Minibinder variants against antibiotic biosynthesis monooxygenase

Target, antibiotic biosynthesis monooxygenase: MYIVMNELHVSPEKKKMLHQRFGKASTNMANVKGCLEFMFLSNEQDDKKEIVFTKWASKEDYQNWLSSESFAKAHRNSASSEEQKPTANANELHTYELIHHFQGE

Starting binder: SLEDEAYAILRAFMRKLNKMSPEDAIREFRRMRRAMSPEEAQAALEVMREFRNSVPPERQRVLQSVIDDLRQ

Modelled complex:
């Protein structure tokens, strides 16, 4: 399994808009082949940091998504409509190979 | 439309990155760049700048290289 964490650096006044936007993104990700989990996380110690977390069945599924129409559409709508203004000031995206996993009840 | 072509260019480049080295993908992109009209190059530039931050760091560096090519 493959994990992607995209840390977004956001001003606090933009957080509500960001949370609503990723609520819609979560619904869209449910239709993506190999996407097993989507989470949007707020950092309790730093109110300027958020994380978009995705879990993938494989690295290949994630890479296929990056070249997919669904990925392009998600960014096209963000860029070409009235919401094209960027919400996050910056970001850091890291990818992880899942080494050990336990899932509770 | 020019926007449709720009997204097709982005997706084609991302597919190349899935199957070949970044160096080879950039080399192929540069051949395609020579055949682009100024309008096509500008549209591809705008789309690639928007997507650059949404990919892993290695791909960000590669996308920045082709963004720089498109500005010339």
């Amino acid at each position: 399994m493959y994990i992607v964490m995209n840390e977004l650096h956001v001003s606090p006044e933009k957080k509500k808009m960001l949370h609503q936007r990723f609520g819609k993104a979560s619904t869209n990700m449910a239709n993506v082949k190999g996407c097993l989990e989507f989470m949007f996380l707020s950092n309790e110690q730093d109110d300027k940091k958020e994380i978009v977390f995705t879990k993938w069945a494989s690295k290949e599924d994630y890479q296929n998504w990056l070249s997919s129409e669904s990925f392009a559409k998600a960014h096209r709508n963000s860029a070409s409509s009235e919401e094209q203004k960027p919400t996050a000031n910056a970001n850091e995206l890291h990818t992880y190979e899942l080494i050990h996993h336990f899932q509770g009840e | 439309s020019l926007e449709d072509e720009a997204y097709a260019i982005l997706r084609a480049f991302m597919r190349k990155l899935n199957k070949m080295s970044p160096e080879d993908a950039i080399r192929e992109f540069r051949r395609m760049r020579r055949a682009m009209s100024p309008e096509e190059a500008q549209a591809a530039l705008e789309v690639m700048r928007e997507f650059r931050n949404s990919v892993p760091p290695e791909r960000q560096r590669v996308l920045q290289s082709v963004i720089d090519d498109l500005r010339q």

All structures and binding outcomes here were computed, not measured.

Design 1. Mutating the starting binder with Glu50Gln/Arg59Gly made predicted binding much weaker. Glu50 in helix 3 had grazed target His75 and Ala79, while Arg59 in helix 4 had brushed target Gln63 and Leu66. The variant could not be placed reliably on the target. Glycine may have loosened helix 4, but neither mutation was tested alone.

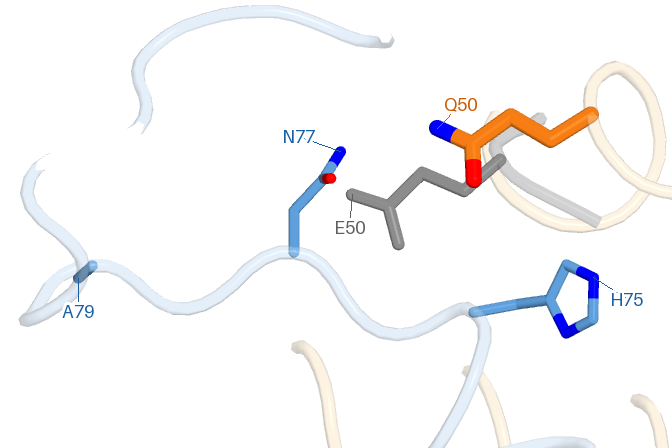
Glu50Gln near target His75, Asn77 and Ala79, with the old side chain gray, the new one orange and target residues blue. Here and below, any dashes link polar atoms that lie close in one sampled model; the discussion ignores those that don't recur across predictions.

Design 2. Val55Phe was predicted to impair binding severely relative to the start, which was still the incumbent, or best design so far. This loop valine had made only glancing contact with target Leu66 and Leu93. No dependable binding mode emerged with phenylalanine, suggesting too little room for a ring despite the hydrophobic surroundings.

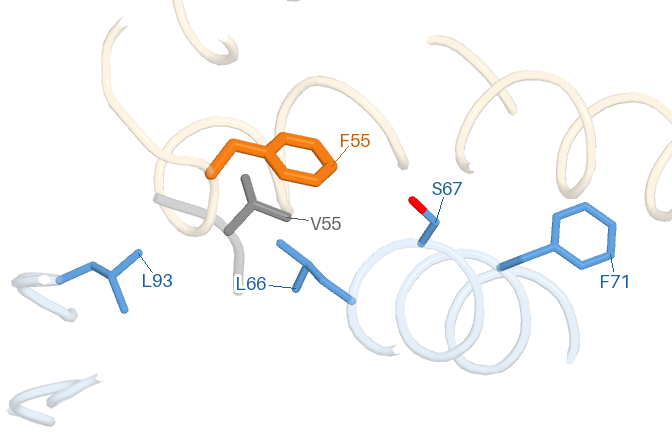
Val55Phe with target Leu66, Ser67, Phe71 and Leu93.

Design 3. With Tyr7Arg/Glu50Arg, predicted binding was far weaker. Tyr7 in helix 1 had rested against target Ala72 and Arg76, and the variant's placement was uncertain. Losing the aromatic ring or adding positive charge near target Arg76 could each be responsible.

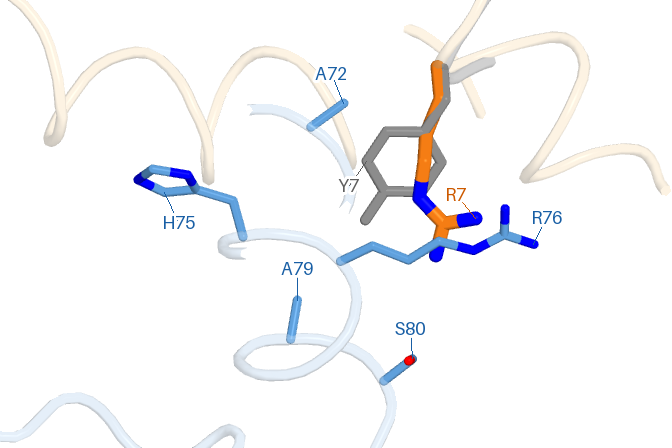
Tyr7Arg, overlaid on the incumbent's pose, with target Ala72, His75 and Arg76.

Design 4. Met14Tyr/Pro57Met was predicted to diminish binding greatly. Met14 in helix 1 had lain against target Leu66 and Ser67, whereas Pro57 in helix 4 had only skimmed target Leu93. No trustworthy complex resulted. Tyrosine may fit poorly where flexible methionine sat, or the proline may help shape the start of its helix.

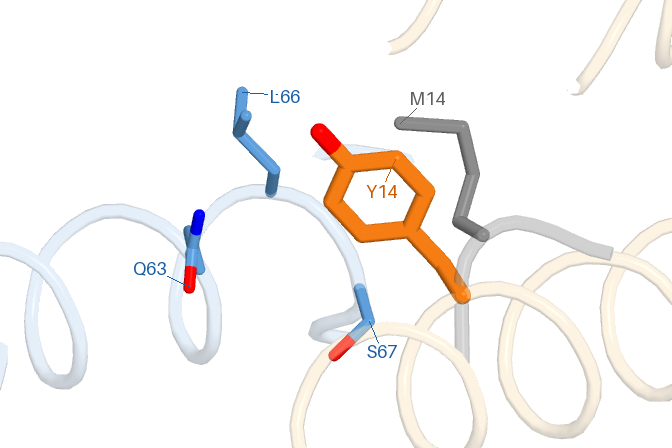
Met14Tyr beside target Gln63, Leu66 and Ser67.

Design 5. Asn18Met left predicted binding much weaker. Asn18 in helix 1 had leaned on target Gln63 and hydrogen-bonded to its backbone. Methionine's side chain cannot donate such a bond, which may explain why the variant had no well-defined placement.

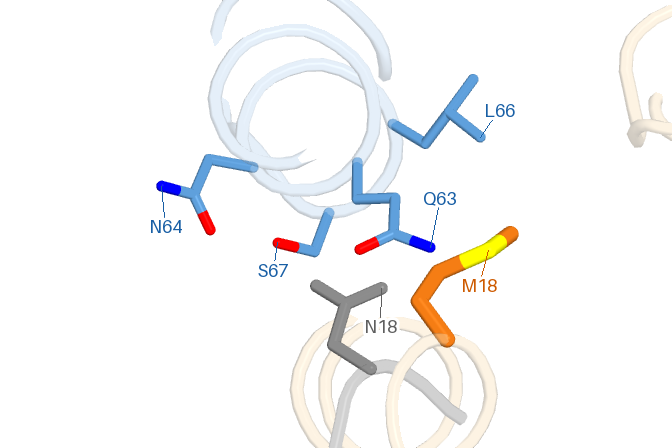
Asn18Met, overlaid on the incumbent's pose, with target Gln63, Asn64 and Ser67.

Design 6. Glu50His was predicted to boost binding greatly, and this design became the incumbent. Where glutamate had hardly engaged target His75 and Ala79, histidine formed a hydrogen bond to the His75 backbone. A plausible reason is that its ring can donate a hydrogen bond to a carbonyl, as a charged carboxylate cannot. Glutamine and arginine are donors too, but differ in shape and had been tried only alongside other mutations.

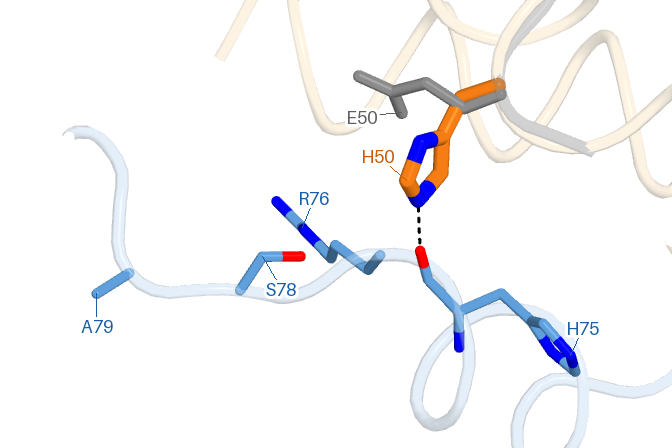
Glu50His with target His75, Arg76, Ser78 and Ala79.

Design 7. Adding Pro56Leu to the His50 incumbent made predicted binding far weaker. The loop proline had nestled against target Tyr62, Leu93 and Thr95, and with leucine the binder could not be positioned with confidence. Both residues are nonpolar, so proline's compact shape or its restraint on the backbone probably mattered.

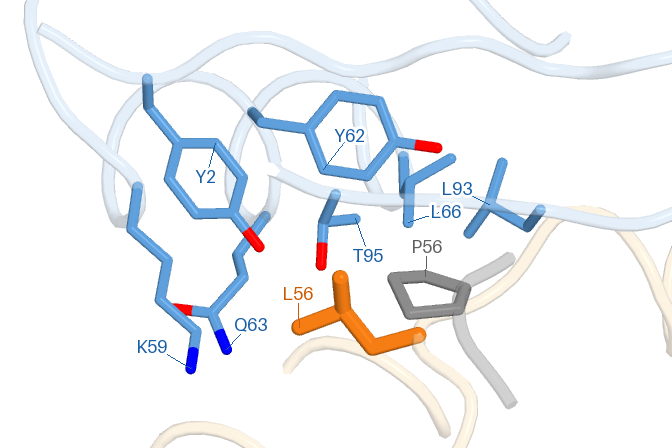
Pro56Leu among target Tyr62, Leu66, Leu93 and Thr95.

Design 8. Arg15Lys/Gln60Arg was predicted to impair binding. In helix 1, Lys15 sat more firmly against target Ser67 than arginine had, while binder Arg11 lost its packing there. In helix 4, Arg60 grazed target Asn91 as well as Leu93, which glutamine had also brushed. Lysine may have displaced a more useful contact, though the mutations were not separated.

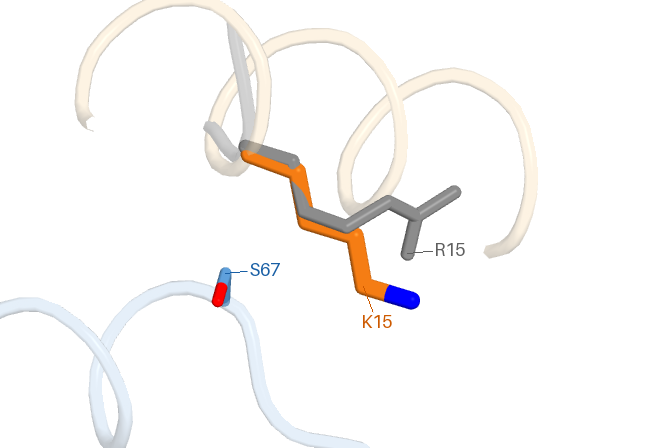
Arg15Lys next to target Ser67.

Design 9. Leu10Phe gave stronger predicted binding and joined His50 in the incumbent. Leucine at this helix 1 position had made no lasting contact with the target, but phenylalanine reached target Phe71. The larger side chain probably filled a gap, burying one aromatic ring against another.

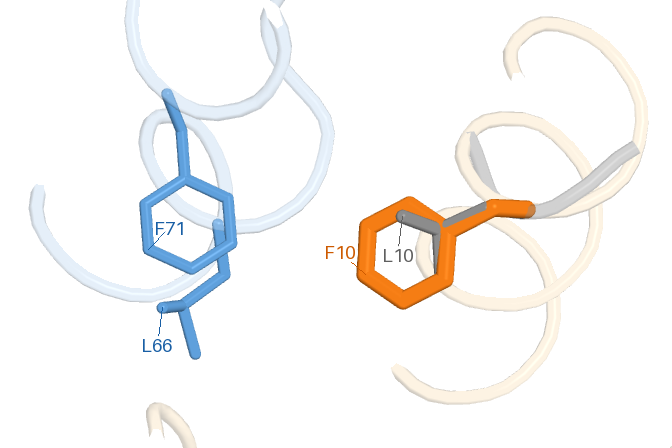
Leu10Phe with target Leu66 and Phe71.

Design 10. Arg11His was predicted to diminish binding sharply. In helix 1, histidine kept arginine's hydrogen bond to the target Ser67 backbone and its contacts with Ser68 and Glu69, but missed Ala72. Binder Glu3 lost its salt bridge and packing with target Arg76, and binder Ser54 its hydrogen bond to target His75, although binder Asn18 gained one to target Ser67. Arginine's reach and its positive charge near Glu69 may suit this site better.

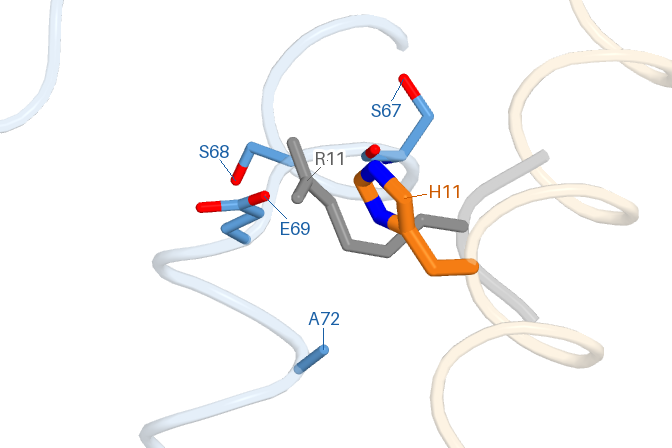
Arg11His beside target Ser67, Ser68, Glu69 and Ala72.

Design 11. For Ser1Met/Asp4Ile, predicted binding was much weaker. The terminal Ser1 had no regular target partner, whereas Asp4 in helix 1 had formed a salt bridge with target Arg76. The variant yielded no reliable complex. Loss of that charge pair is the likelier cause, but was not tested in isolation.

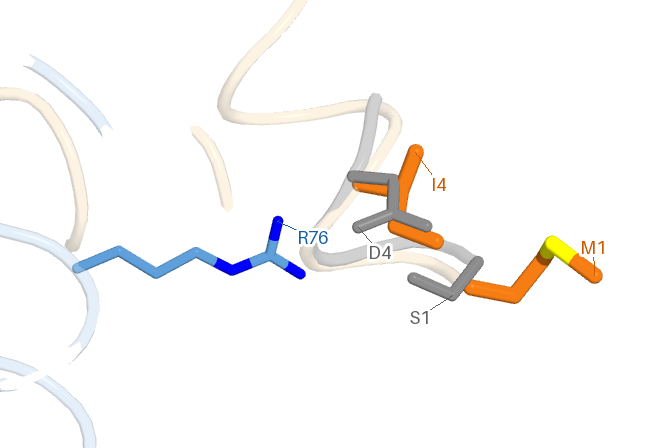
Ser1Met/Asp4Ile, overlaid on the incumbent's pose, with target Arg76.

Design 12. Ala35Gly left predicted binding essentially unchanged and was not kept. Neither residue at this helix 2 position engaged the target consistently. Elsewhere, binder Ser54 lost its hydrogen bond and packing with target His75, which suggests that those interactions were dispensable.

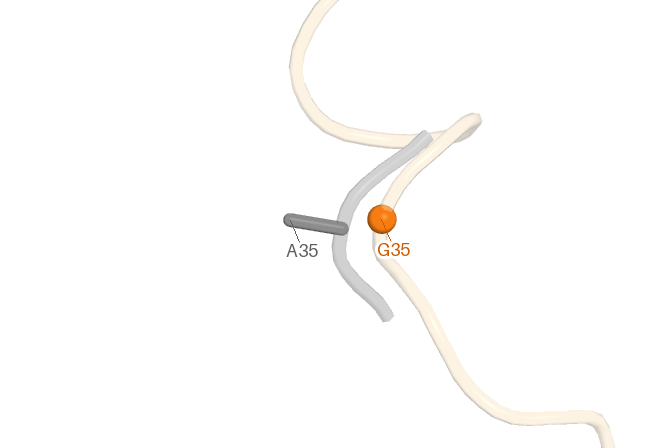
Ala35Gly, with no target residue close enough to draw.

Design 13. With Asn53Lys, predicted binding was about the same, and the incumbent stayed. Both residues hydrogen-bonded to target Asn91 through the binder's loop backbone. A main-chain bond can survive a change of side chain, which probably explains the tolerance.

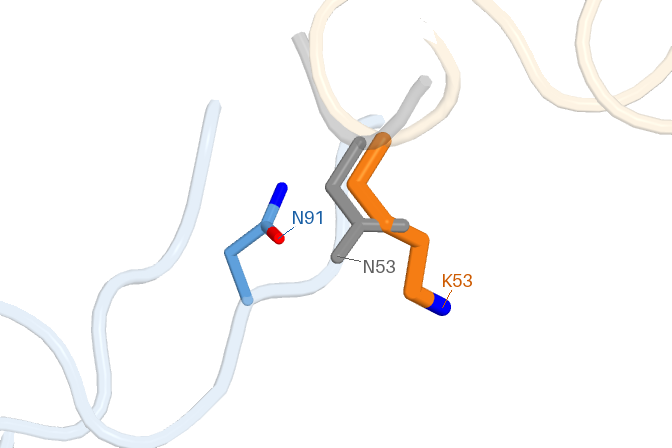
Asn53Lys next to target Asn91.

Design 14. Arg11Tyr/Asn53Ser was predicted to impair binding severely. Ser53 preserved the backbone bond to target Asn91. Tyr11 still met target Ser68 and Glu69, but lost Ala72 and the bond to the Ser67 backbone. Binder Asn18 gained a hydrogen bond to target Ser67, while binder Glu3 lost its packing with target Arg76 and binder Ser54 its bond to target His75. Since position 53 had tolerated lysine, Tyr11 was the likelier cause.

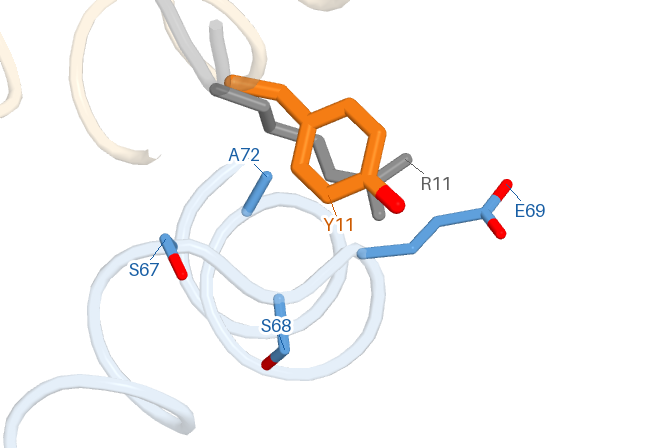
Arg11Tyr with target Ser67, Ser68, Glu69 and Ala72.

Design 15. Arg11Tyr/Gln42Arg made predicted binding far weaker. Position 42 in helix 3 had no persistent target contact before or after. Tyr11 retained only target Glu69, and binder Asn18 again bonded to target Ser67. Together with designs 10 and 14, this suggested that a ring substitutes poorly for the long, charged Arg11.

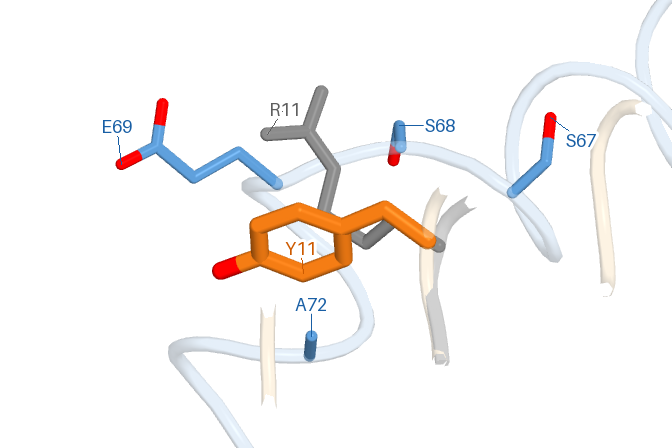
Arg11Tyr near target Ser67, Ser68, Glu69 and Ala72.

Design 16. Phe51Leu/Ser65Arg was predicted to improve binding, and both mutations entered the incumbent. In helix 3, Leu51 kept phenylalanine's contacts with target Phe71 and His75 but gave up Ala72, and binder His50 lost its packing against target His75. Position 65 in helix 4 made no sustained target contact with either residue. The contacts do not explain the gain, and neither mutation can be credited alone.

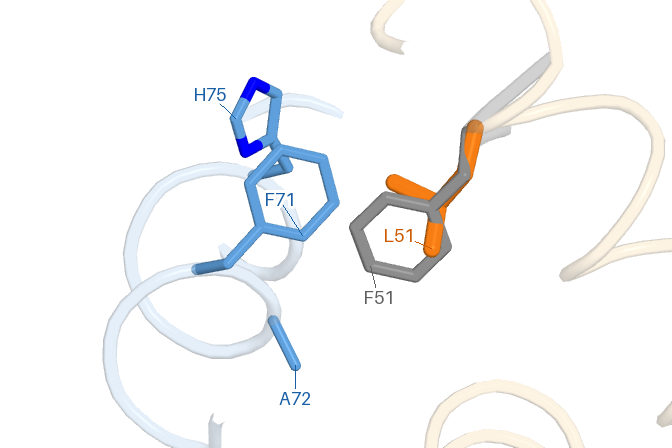
Phe51Leu beside target Phe71, Ala72 and His75.

Design 17. Glu3Lys made little difference to predicted binding and was not carried forward. Glu3 in helix 1 had lain against target Arg76 and formed a salt bridge with it, whereas lysine merely brushed it. The charge reversal may have been tolerated because binder Asp4 could still pair with that arginine.

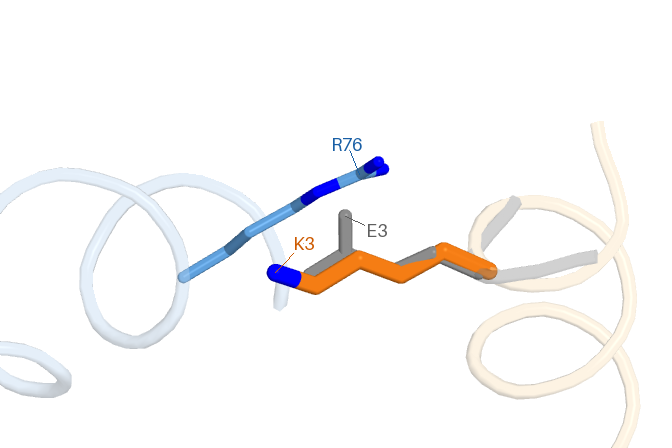
Glu3Lys next to target Arg76.

Design 18. With Asn18Arg/Arg59Tyr, predicted binding was weaker. Arg18 still contacted target Gln63, but traded the bond to its backbone for one to target Asn64. Tyr59 kept arginine's contact with target Leu66 and added a hydrogen bond to Gln63. The new bonds may have been worth less than asparagine's, consistent with design 5, although Tyr59 could also be responsible.

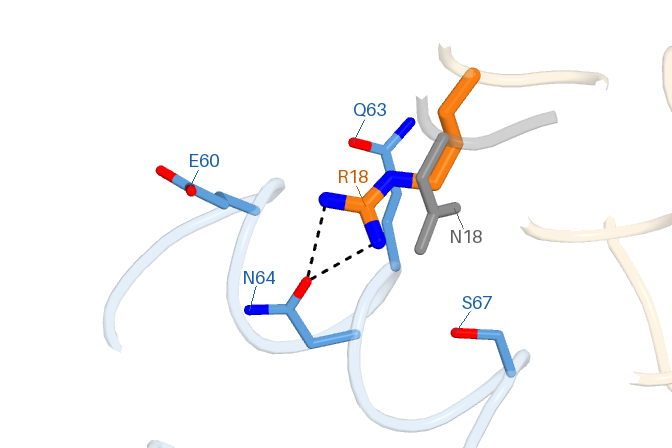
Asn18Arg with target Glu60, Gln63, Asn64 and Ser67.

Design 16 was the best overall. It carried Leu10Phe/Glu50His/Phe51Leu/Ser65Arg, with a confidently modelled interface and much stronger predicted binding than the start.

Final binder: SLEDEAYAIFRAFMRKLNKMSPEDAIREFRRMRRAMSPEEAQAALEVMRHLRNSVPPERQRVLQRVIDDLRQ

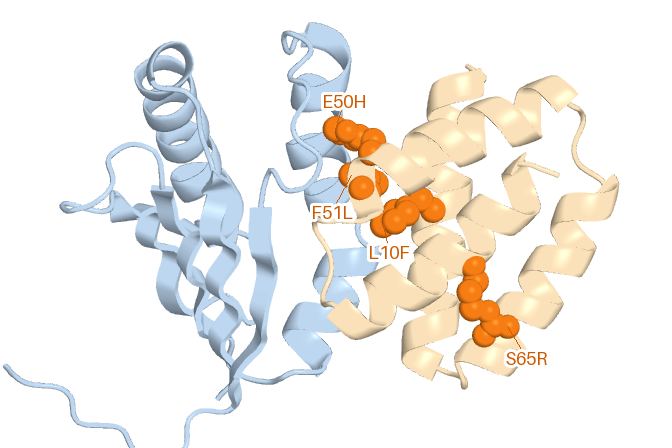
The whole final complex, with the target pale blue, the binder pale orange and side chains that differ from the start as orange spheres.

The predictions favor a binder that covers the target's largely helical stretch from Tyr62 to Ala79 and reaches the strand residues Asn91, Leu93 and Thr95. The clearest preferences are histidine at binder position 50, bonding to the target His75 backbone, and phenylalanine at 10, against target Phe71. Binder Leu51 and Met14 supply further nonpolar contact with target Phe71 and Leu66, respectively, though both positions were changed only in double mutants. In the binder's loop, compact Val55 and Pro56 are favored. Along helix 1, the preferred polar residues are Arg11 by target Ser67 and Ser68, Asn18 for the target Gln63 backbone, and probably Asp4 opposite target Arg76.

The predictions argue against a ring at binder position 11, bulkier side chains at 55 or 56, and giving up the backbone hydrogen bond made by Asn18. Binder positions 3, 35 and 53 tolerated the single mutations tried.